Nanobody variants against a Nitrospira single-stranded DNA-binding protein

Target sequence: MTYAHVELVGRVATTPVCAAVGARRVTNLRVAIDRPIQATRPGHTPPLFLSVCIWDHALDHQLPSLTKGQTVKVTGRLDTRTSAHTGLTYTHVVTDHIELMPPEVHRRAA

Starting nanobody, numbered sequentially along the chain: QVQLQESGGGLVQAGGSLRLSCAASGHTISGYDMGWFRQAPGKEREFVGAIFWRGGDTSYADSVKDRFTISRDNAKNTVYLEMNNLKPEDTAVYYCAAVQDYGPLFGLADGYDYWGQGTQVTVSS

Here is the predicted structure of the unmutated complex.
Amino acid sequence: MTYAHVELVGRVATTPVCAAVGARRVTNLRVAIDRPIQATRPGHTPPLFLSVCIWDHALDHQLPSLTKGQTVKVTGRLDTRTSAHTGLTYTHVVTDHIELMPPEVHRRAA
Amino acid sequence: QVQLQESGGGLVQAGGSLRLSCAASGHTISGYDMGWFRQAPGKEREFVGAIFWRGGDTSYADSVKDRFTISRDNAKNTVYLEMNNLKPEDTAVYYCAAVQDYGPLFGLADGYDYWGQGTQVTVSS
């Protein structure tokens, strides 16, 4: 038995879009995640961007309106789609759980 | 292979209306989710709305809700975007897009396989 499970913390990078697909609702957004390597040089690498879909039953009553710029924690599974036109493969996250992370509190602000 | 071609763009005064067409060839649009996106100069391509082949549901970006309507005519293999009460901020190149069998990324460009070349819409004040 094999599987891929993911946990990520990142910033909502696009305005979330939500719509009905059949009897269910789905929300689409992209998450920006800072690269974990030593990217402190001038001209450092841009963030990792991942597409995320969130079916309504994954976040029942706990999800306030998501907005661009918020920090979120997403857990779920990886899935892929392959373009029938170009043959390129795109990876996205199918969400099991998403939560808003509290705003970062600096020590000097406390 | 699906080929998409948009038409119906042009210059219109604020408050006016336009209807864009997206004609498909090479395949029927049966079984395809269809989306409309737009891109203004210097901005990212943004979602406008989508029409799903299962159930015929539609979805719209908040900025165009109640002003824009998406419909499809299977006999003509064409999807339409009716735009009413146009505003200068609606000025953009409008693209239609199609994907078969996978709609959970309907609001993101990378959820679509086939794209038209775009049609310019310009709304003057």

All structures and binding effects reported here were computed, not measured.

The first variant was S59I+Y112R+Y114R. The binder's Ser59, in CDR2, had grazed the target's Cys18 and Ala19; in CDR3, Tyr112 had grazed Arg81 and Tyr114 had rested against His85. This variant was predicted to bind much worse. No reliable pose emerged, possibly because the added arginines brought positive charge near the target's Arg81.

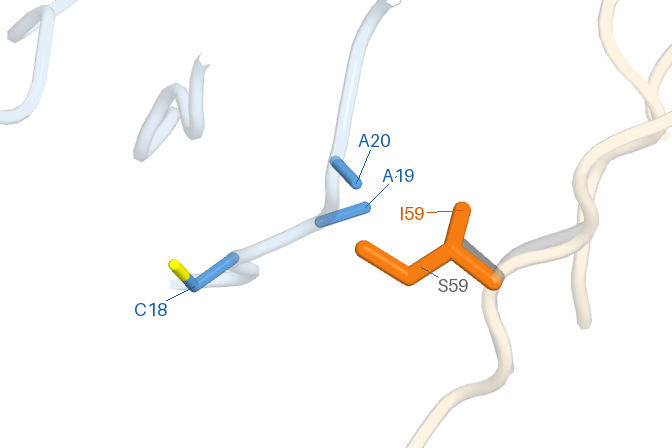
S59I laid onto the earlier pose, with the old side chain gray, the new one orange, and target Cys18, Ala19 and Ala20 blue. Dashes in these pictures mark polar contacts in a single prediction; some don't hold up in repeat predictions, and the text doesn't count them.

D57S+L108V+D113S changed CDR2's Asp57, which had skimmed target Ala20, and two CDR3 residues. Leu108 had lain against target Asn28, Arg30 and Ser51, and Asp113 had salt-bridged Arg81 and touched Ser83. The computed verdict was sharply reduced binding. The pose was uncertain, though a shorter side chain at 108 and a lost charge at 113 were plausible costs.

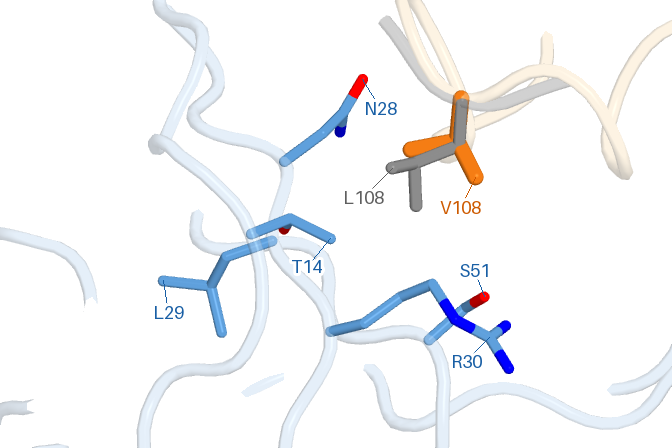
L108V laid onto the earlier pose, near target Asn28, Arg30 and Ser51.

G107A+Y112R+Y114I altered CDR3's Gly107, which had a backbone hydrogen bond to target Asn28, and the tyrosines beside target Arg81 and His85. Predicted affinity fell steeply. The model could not place the binder convincingly. Both variants replacing these tyrosines had fared poorly, suggesting that at least one mattered.

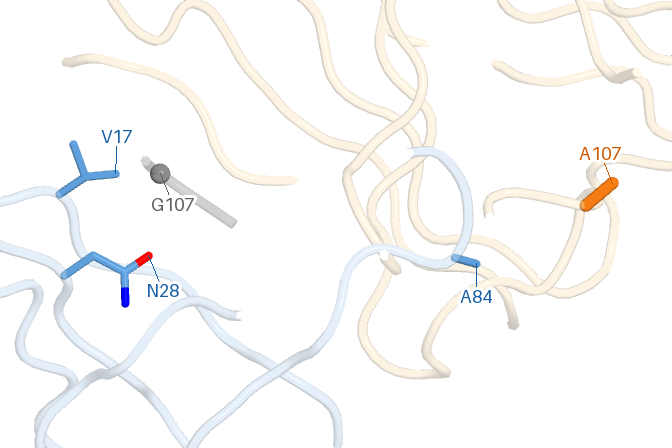
G107A laid onto the earlier pose, with target Val17, Asn28 and Ala84.

In L105S+D110T+G111Y, all within CDR3, Leu105 had touched target His92 and Gly111 had brushed Arg81. Asp110 had salt-bridged target Arg30 and hydrogen-bonded to Ser51 and, through backbone, Arg81. The variant was expected to bind worse. It had no dependable pose, but threonine could not have supplied the charge that paired with Arg30.

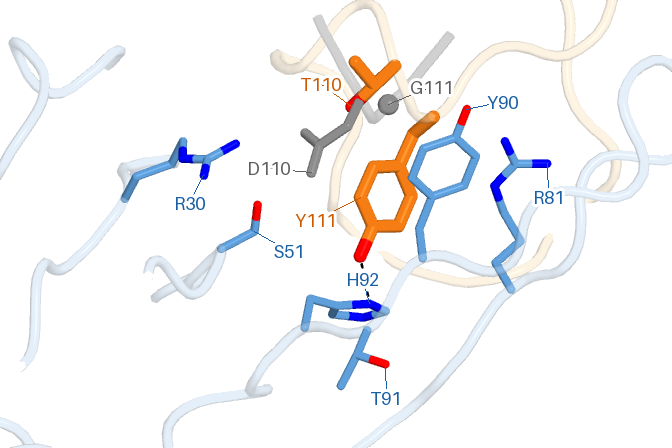
D110T and G111Y, with target Arg30, Ser51, Arg81 and Tyr90.

L105Y+F106Y+L108D replaced both CDR3 leucines and Phe106, which had covered target Val17, Cys18, Ala19, Val26 and Asn28 and made a backbone hydrogen bond to Asn28. The modelled verdict was greatly reduced binding. No clear pose was found. A hydroxyl may have suited that largely nonpolar patch poorly, and aspartate offered less packing surface than Leu108.

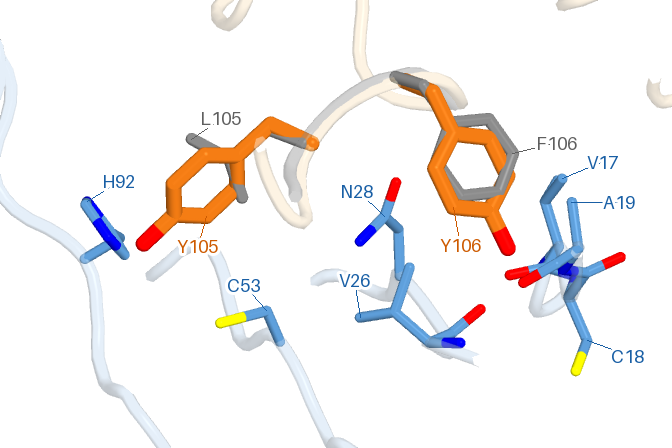
F106Y and L105Y laid onto the earlier pose, near target Val17, Ala19, Val26 and His92.

Y102F+G107K changed CDR3's Tyr102, which had leaned on target Arg81, and Gly107, beside Asn28. Computed affinity dropped a long way. The binder's placement was unresolved; a charged lysine near the target's Val17 was one possible cause.

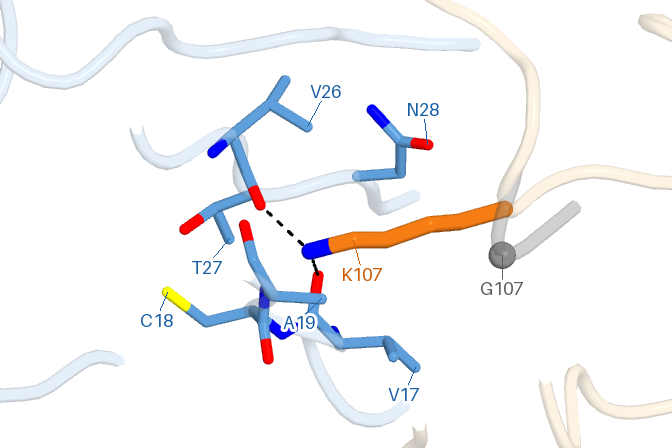
G107K, with target Val17, Val26 and Asn28.

S59G+Y102L shortened the serine near target Cys18 and Ala19 and removed the ring against Arg81. This variant was predicted to bind better, and it became the current lead. Gly59 only grazed Ala19, and Leu102 made no lasting contact. The binder's Leu105 gained target Ser51 while Leu108 lost Arg30. These contacts did not explain the improvement.

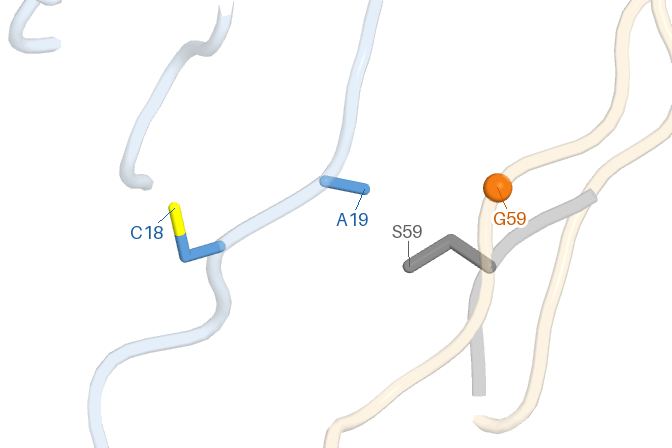
S59G, with target Cys18 and Ala19.

G107A+G111I added side chains to the lead's glycines beside target Asn28 and Arg81. The predicted verdict was essentially unchanged binding, so the lead stayed. Ala107 kept the backbone hydrogen bond and touched Val17 and Asn28, while Ile111 lay against Arg81 and formed a backbone hydrogen bond with it. Both sites evidently had room, so alanine alone probably did not explain the earlier G107A+Y112R+Y114I result.

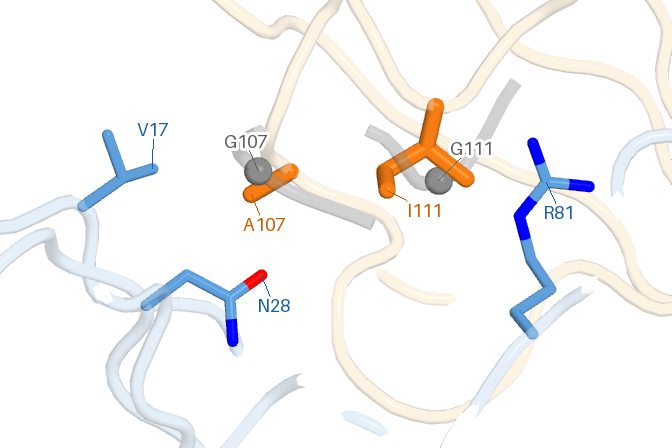
G107A and G111I, with target Val17, Asn28 and Arg81.

G59L+G107D replaced the binder glycines that had skimmed target Ala19 and bonded to Asn28. Modelled affinity plunged. No trustworthy pose resulted. As with lysine, a charge at 107 may have been unwelcome, although Leu59 could also have been responsible.

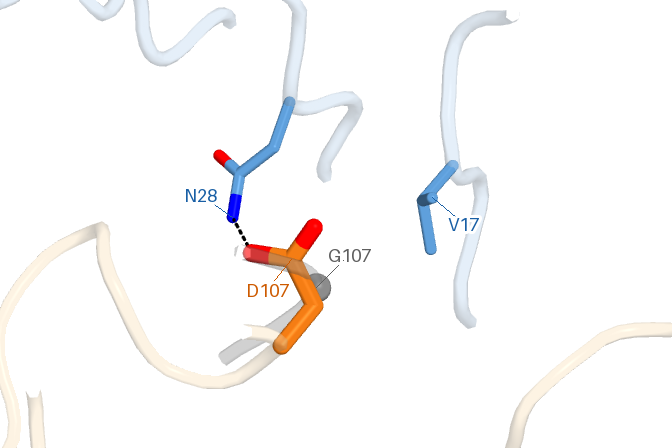
G107D, with target Val17 and Asn28.

G59Q+F106I+D113T changed Gly59 again, along with Phe106, which in the lead covered target Ala19, Val21 and Val26. Asp113 had salt-bridged target Arg81, hydrogen-bonded to Ser83 and touched His85. The variant was computed to bind far worse. Its pose was uncertain, but losing both the ring and the acid may have loosened opposite ends of the interface.

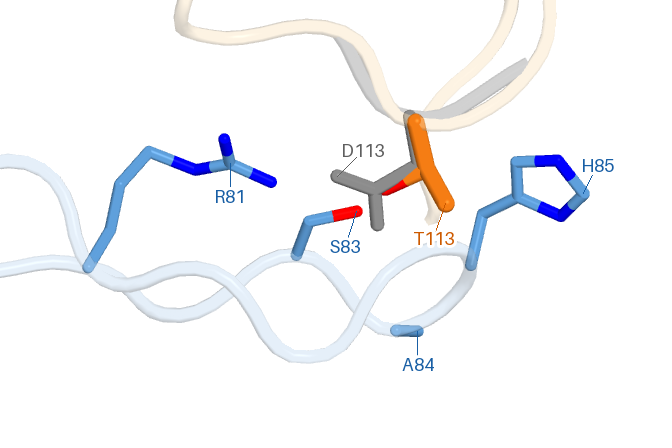
D113T laid onto the earlier pose, with target Arg81, Ser83, Ala84 and His85.

G107L+L108Q altered the glycine bonded to target Asn28 and the leucine lying on Asn28, Leu29 and Ser51. The computed verdict was about the same binding, and neither change was kept. Leu107 retained the backbone bond and spread over target Val17 to Ala19 and Val26 to Asn28, whereas Gln108 touched only Asn28. Nearby, the binder's Phe47 shifted from Val17 to Ala19, Phe106 lost Ala19, and Pro104 traded Trp55 for Val94. Gains and losses may have cancelled.

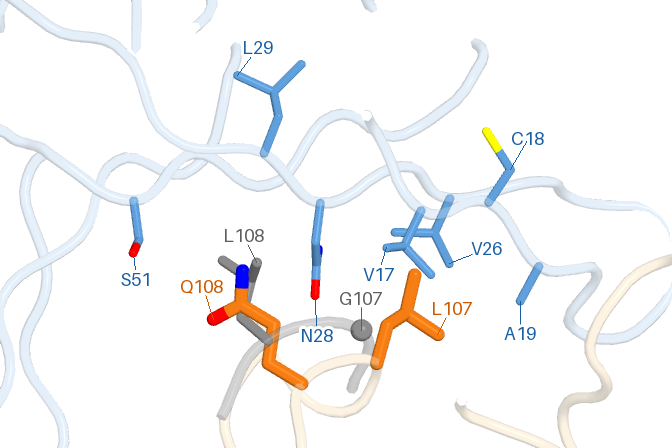
G107L and L108Q, with target Val17, Ala19, Val26, Asn28 and Ser51.

L105H+D113S replaced Leu105, then against target Ser51, Cys53 and His92, and the aspartate paired with Arg81. Predicted affinity fell sharply. His105 lost Cys53, and Ser113 kept only the hydrogen bond to Ser83. Losing the salt bridge and the His85 contact was a likely contributor.

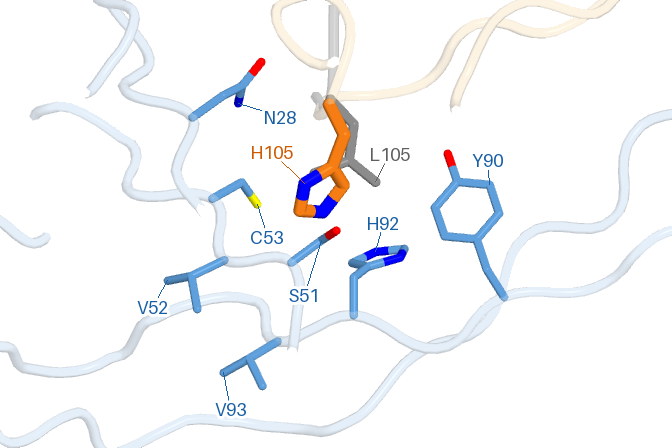
L105H, with target Ser51, Cys53 and His92.

G59W+F106T+D113Q revisited the binder positions facing target Ala19, the Val21 and Val26 patch, and Arg81. The variant was expected to bind much worse. No settled pose appeared. Tryptophan may have crowded position 59, while threonine offered little nonpolar surface and glutamine no charge.

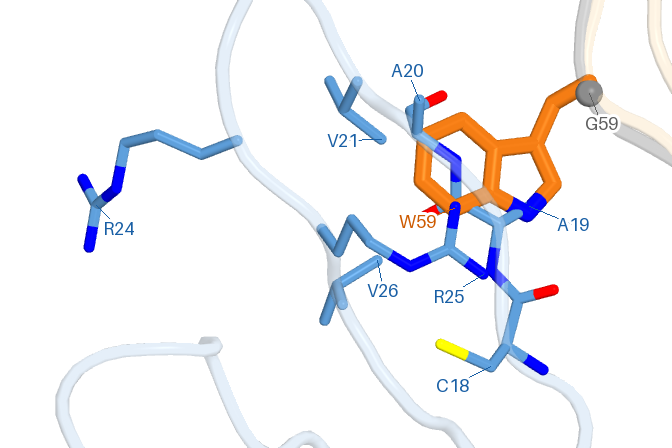
G59W laid onto the earlier pose, near target Cys18, Ala19, Ala20 and Arg25.

L102Y+L105N restored tyrosine where Leu102 had made no lasting contact and replaced the leucine on target Ser51, Cys53 and His92. The modelled verdict was heavily reduced binding. The pose was unreliable. Asparagine may have given up leucine's packing without an adequate replacement, but the reversion could also have contributed.

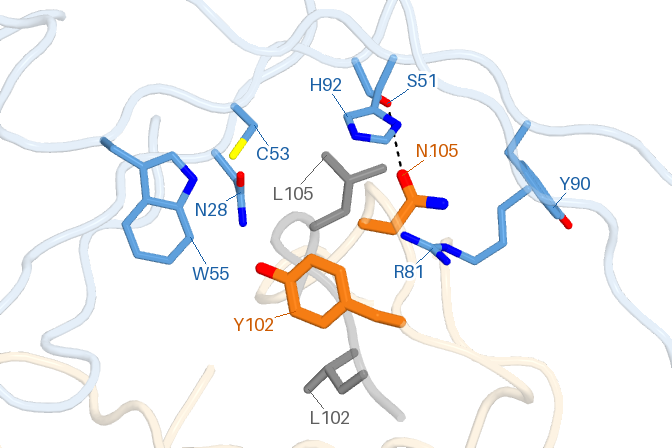
L105N and L102Y, with target Ser51, Cys53, Arg81 and His92.

L105D+L108F+G111I changed that same leucine, the leucine on target Asn28, Leu29 and Ser51, and the glycine grazing Arg81. Predicted affinity climbed greatly, making this the current lead. Asp105 salt-bridged Arg81 and still touched His92, Phe108 extended the packing to Arg30, and Ile111 lay against Arg81 and Tyr90. The binder's Asp110 also gained a backbone hydrogen bond to Tyr90. Aspartate's charge may have offered what serine, tyrosine, histidine and asparagine at 105 had not, though no change was tested alone.

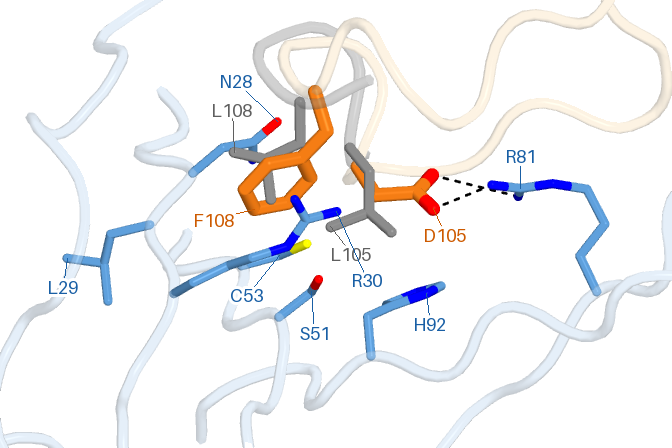
L108F and L105D, with target Asn28, Arg30, Ser51, Arg81 and His92.

G103A+D113M altered CDR3's Gly103, which had brushed target Arg81, and Asp113, which in this lead hydrogen-bonded to Ser83 and touched His85. The variant was computed to bind far worse. Ala103 made no persistent contact, and Met113 kept only His85. The binder's Pro104 lost Trp55, Asp105 lost His92, and Gly107 lost its bond to Asn28, suggesting that CDR3 had shifted more broadly.

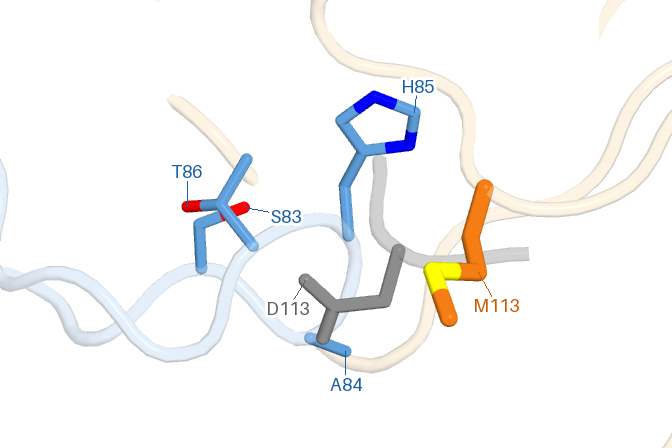
D113M, with target Ser83, Ala84, His85 and Thr86.

T58I+V99A changed CDR2's Thr58, which had skimmed target Ala20, Val21 and Gly22, and CDR3's Val99, which had no regular target contact. The predicted verdict was improved binding, and this became the current lead. Neither position gained contacts. However, the binder's Asp57 now touched Val21 and Asp105 hydrogen-bonded to His92, while Asp110 lost its bond to Tyr90. The benefit was probably indirect, perhaps through loop positioning.

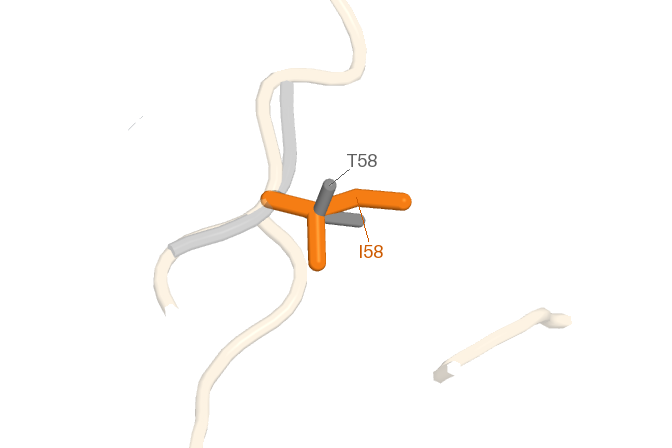
T58I, with no target residue close enough to be drawn.

The best design overall carried T58I+S59G+V99A+Y102L+L105D+L108F+G111I. It was predicted to bind far better than the starting nanobody, with a confidently modelled interface.

Final sequence: QVQLQESGGGLVQAGGSLRLSCAASGHTISGYDMGWFRQAPGKEREFVGAIFWRGGDIGYADSVKDRFTISRDNAKNTVYLEMNNLKPEDTAVYYCAAAQDLGPDFGFADIYDYWGQGTQVTVSS

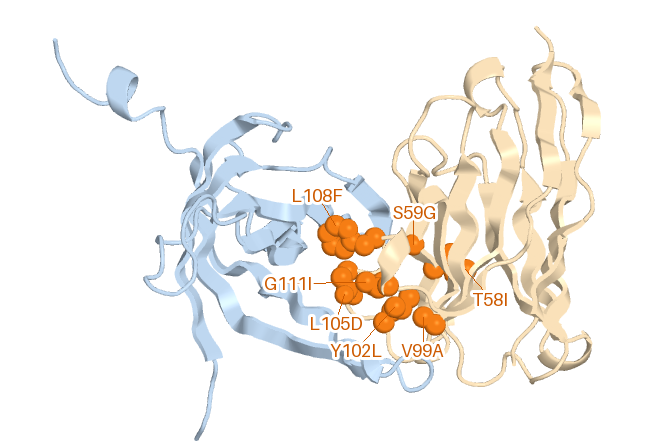
The final complex, with the target pale blue, the binder pale orange, and side chains that differ from the start as orange spheres.

The predictions favored a CDR3 lying across the target's strands, with backbone hydrogen bonds from the binder's Pro104 and Gly107 to Asn28 and nonpolar side chains around them. Pro104 covered target Cys53, Trp55 and His92, and Phe106 covered Ala19, Val21 and Val26. Phe108 spanned Asn28 to Arg30 and Ser51, and Ile111 met Tyr90. Outside CDR3, the binder's Phe47, Asp57, Tyr60, Asp62 and Lys65 lined the target's stretch from Val17 to Val21, with Asp62 also salt-bridging Arg25.

The polar sites favored aspartates. The binder's Asp110 paired with target Arg30, and Asp113 hydrogen-bonded to Ser83 beside Tyr114 on His85. Asp105 hydrogen-bonded to His92; its salt bridge to Arg81 was not evident in the final model, where Gln100 and Ile111 held Arg81 through backbone hydrogen bonds.

The predictions disfavored variants that replaced Phe106, Asp110, Asp113 or the Tyr112 and Tyr114 pair, put a bulky residue at 59, or placed a charge at 107, where alanine and leucine could be tolerated. Because changes always came in combination, these preferences remained inferences.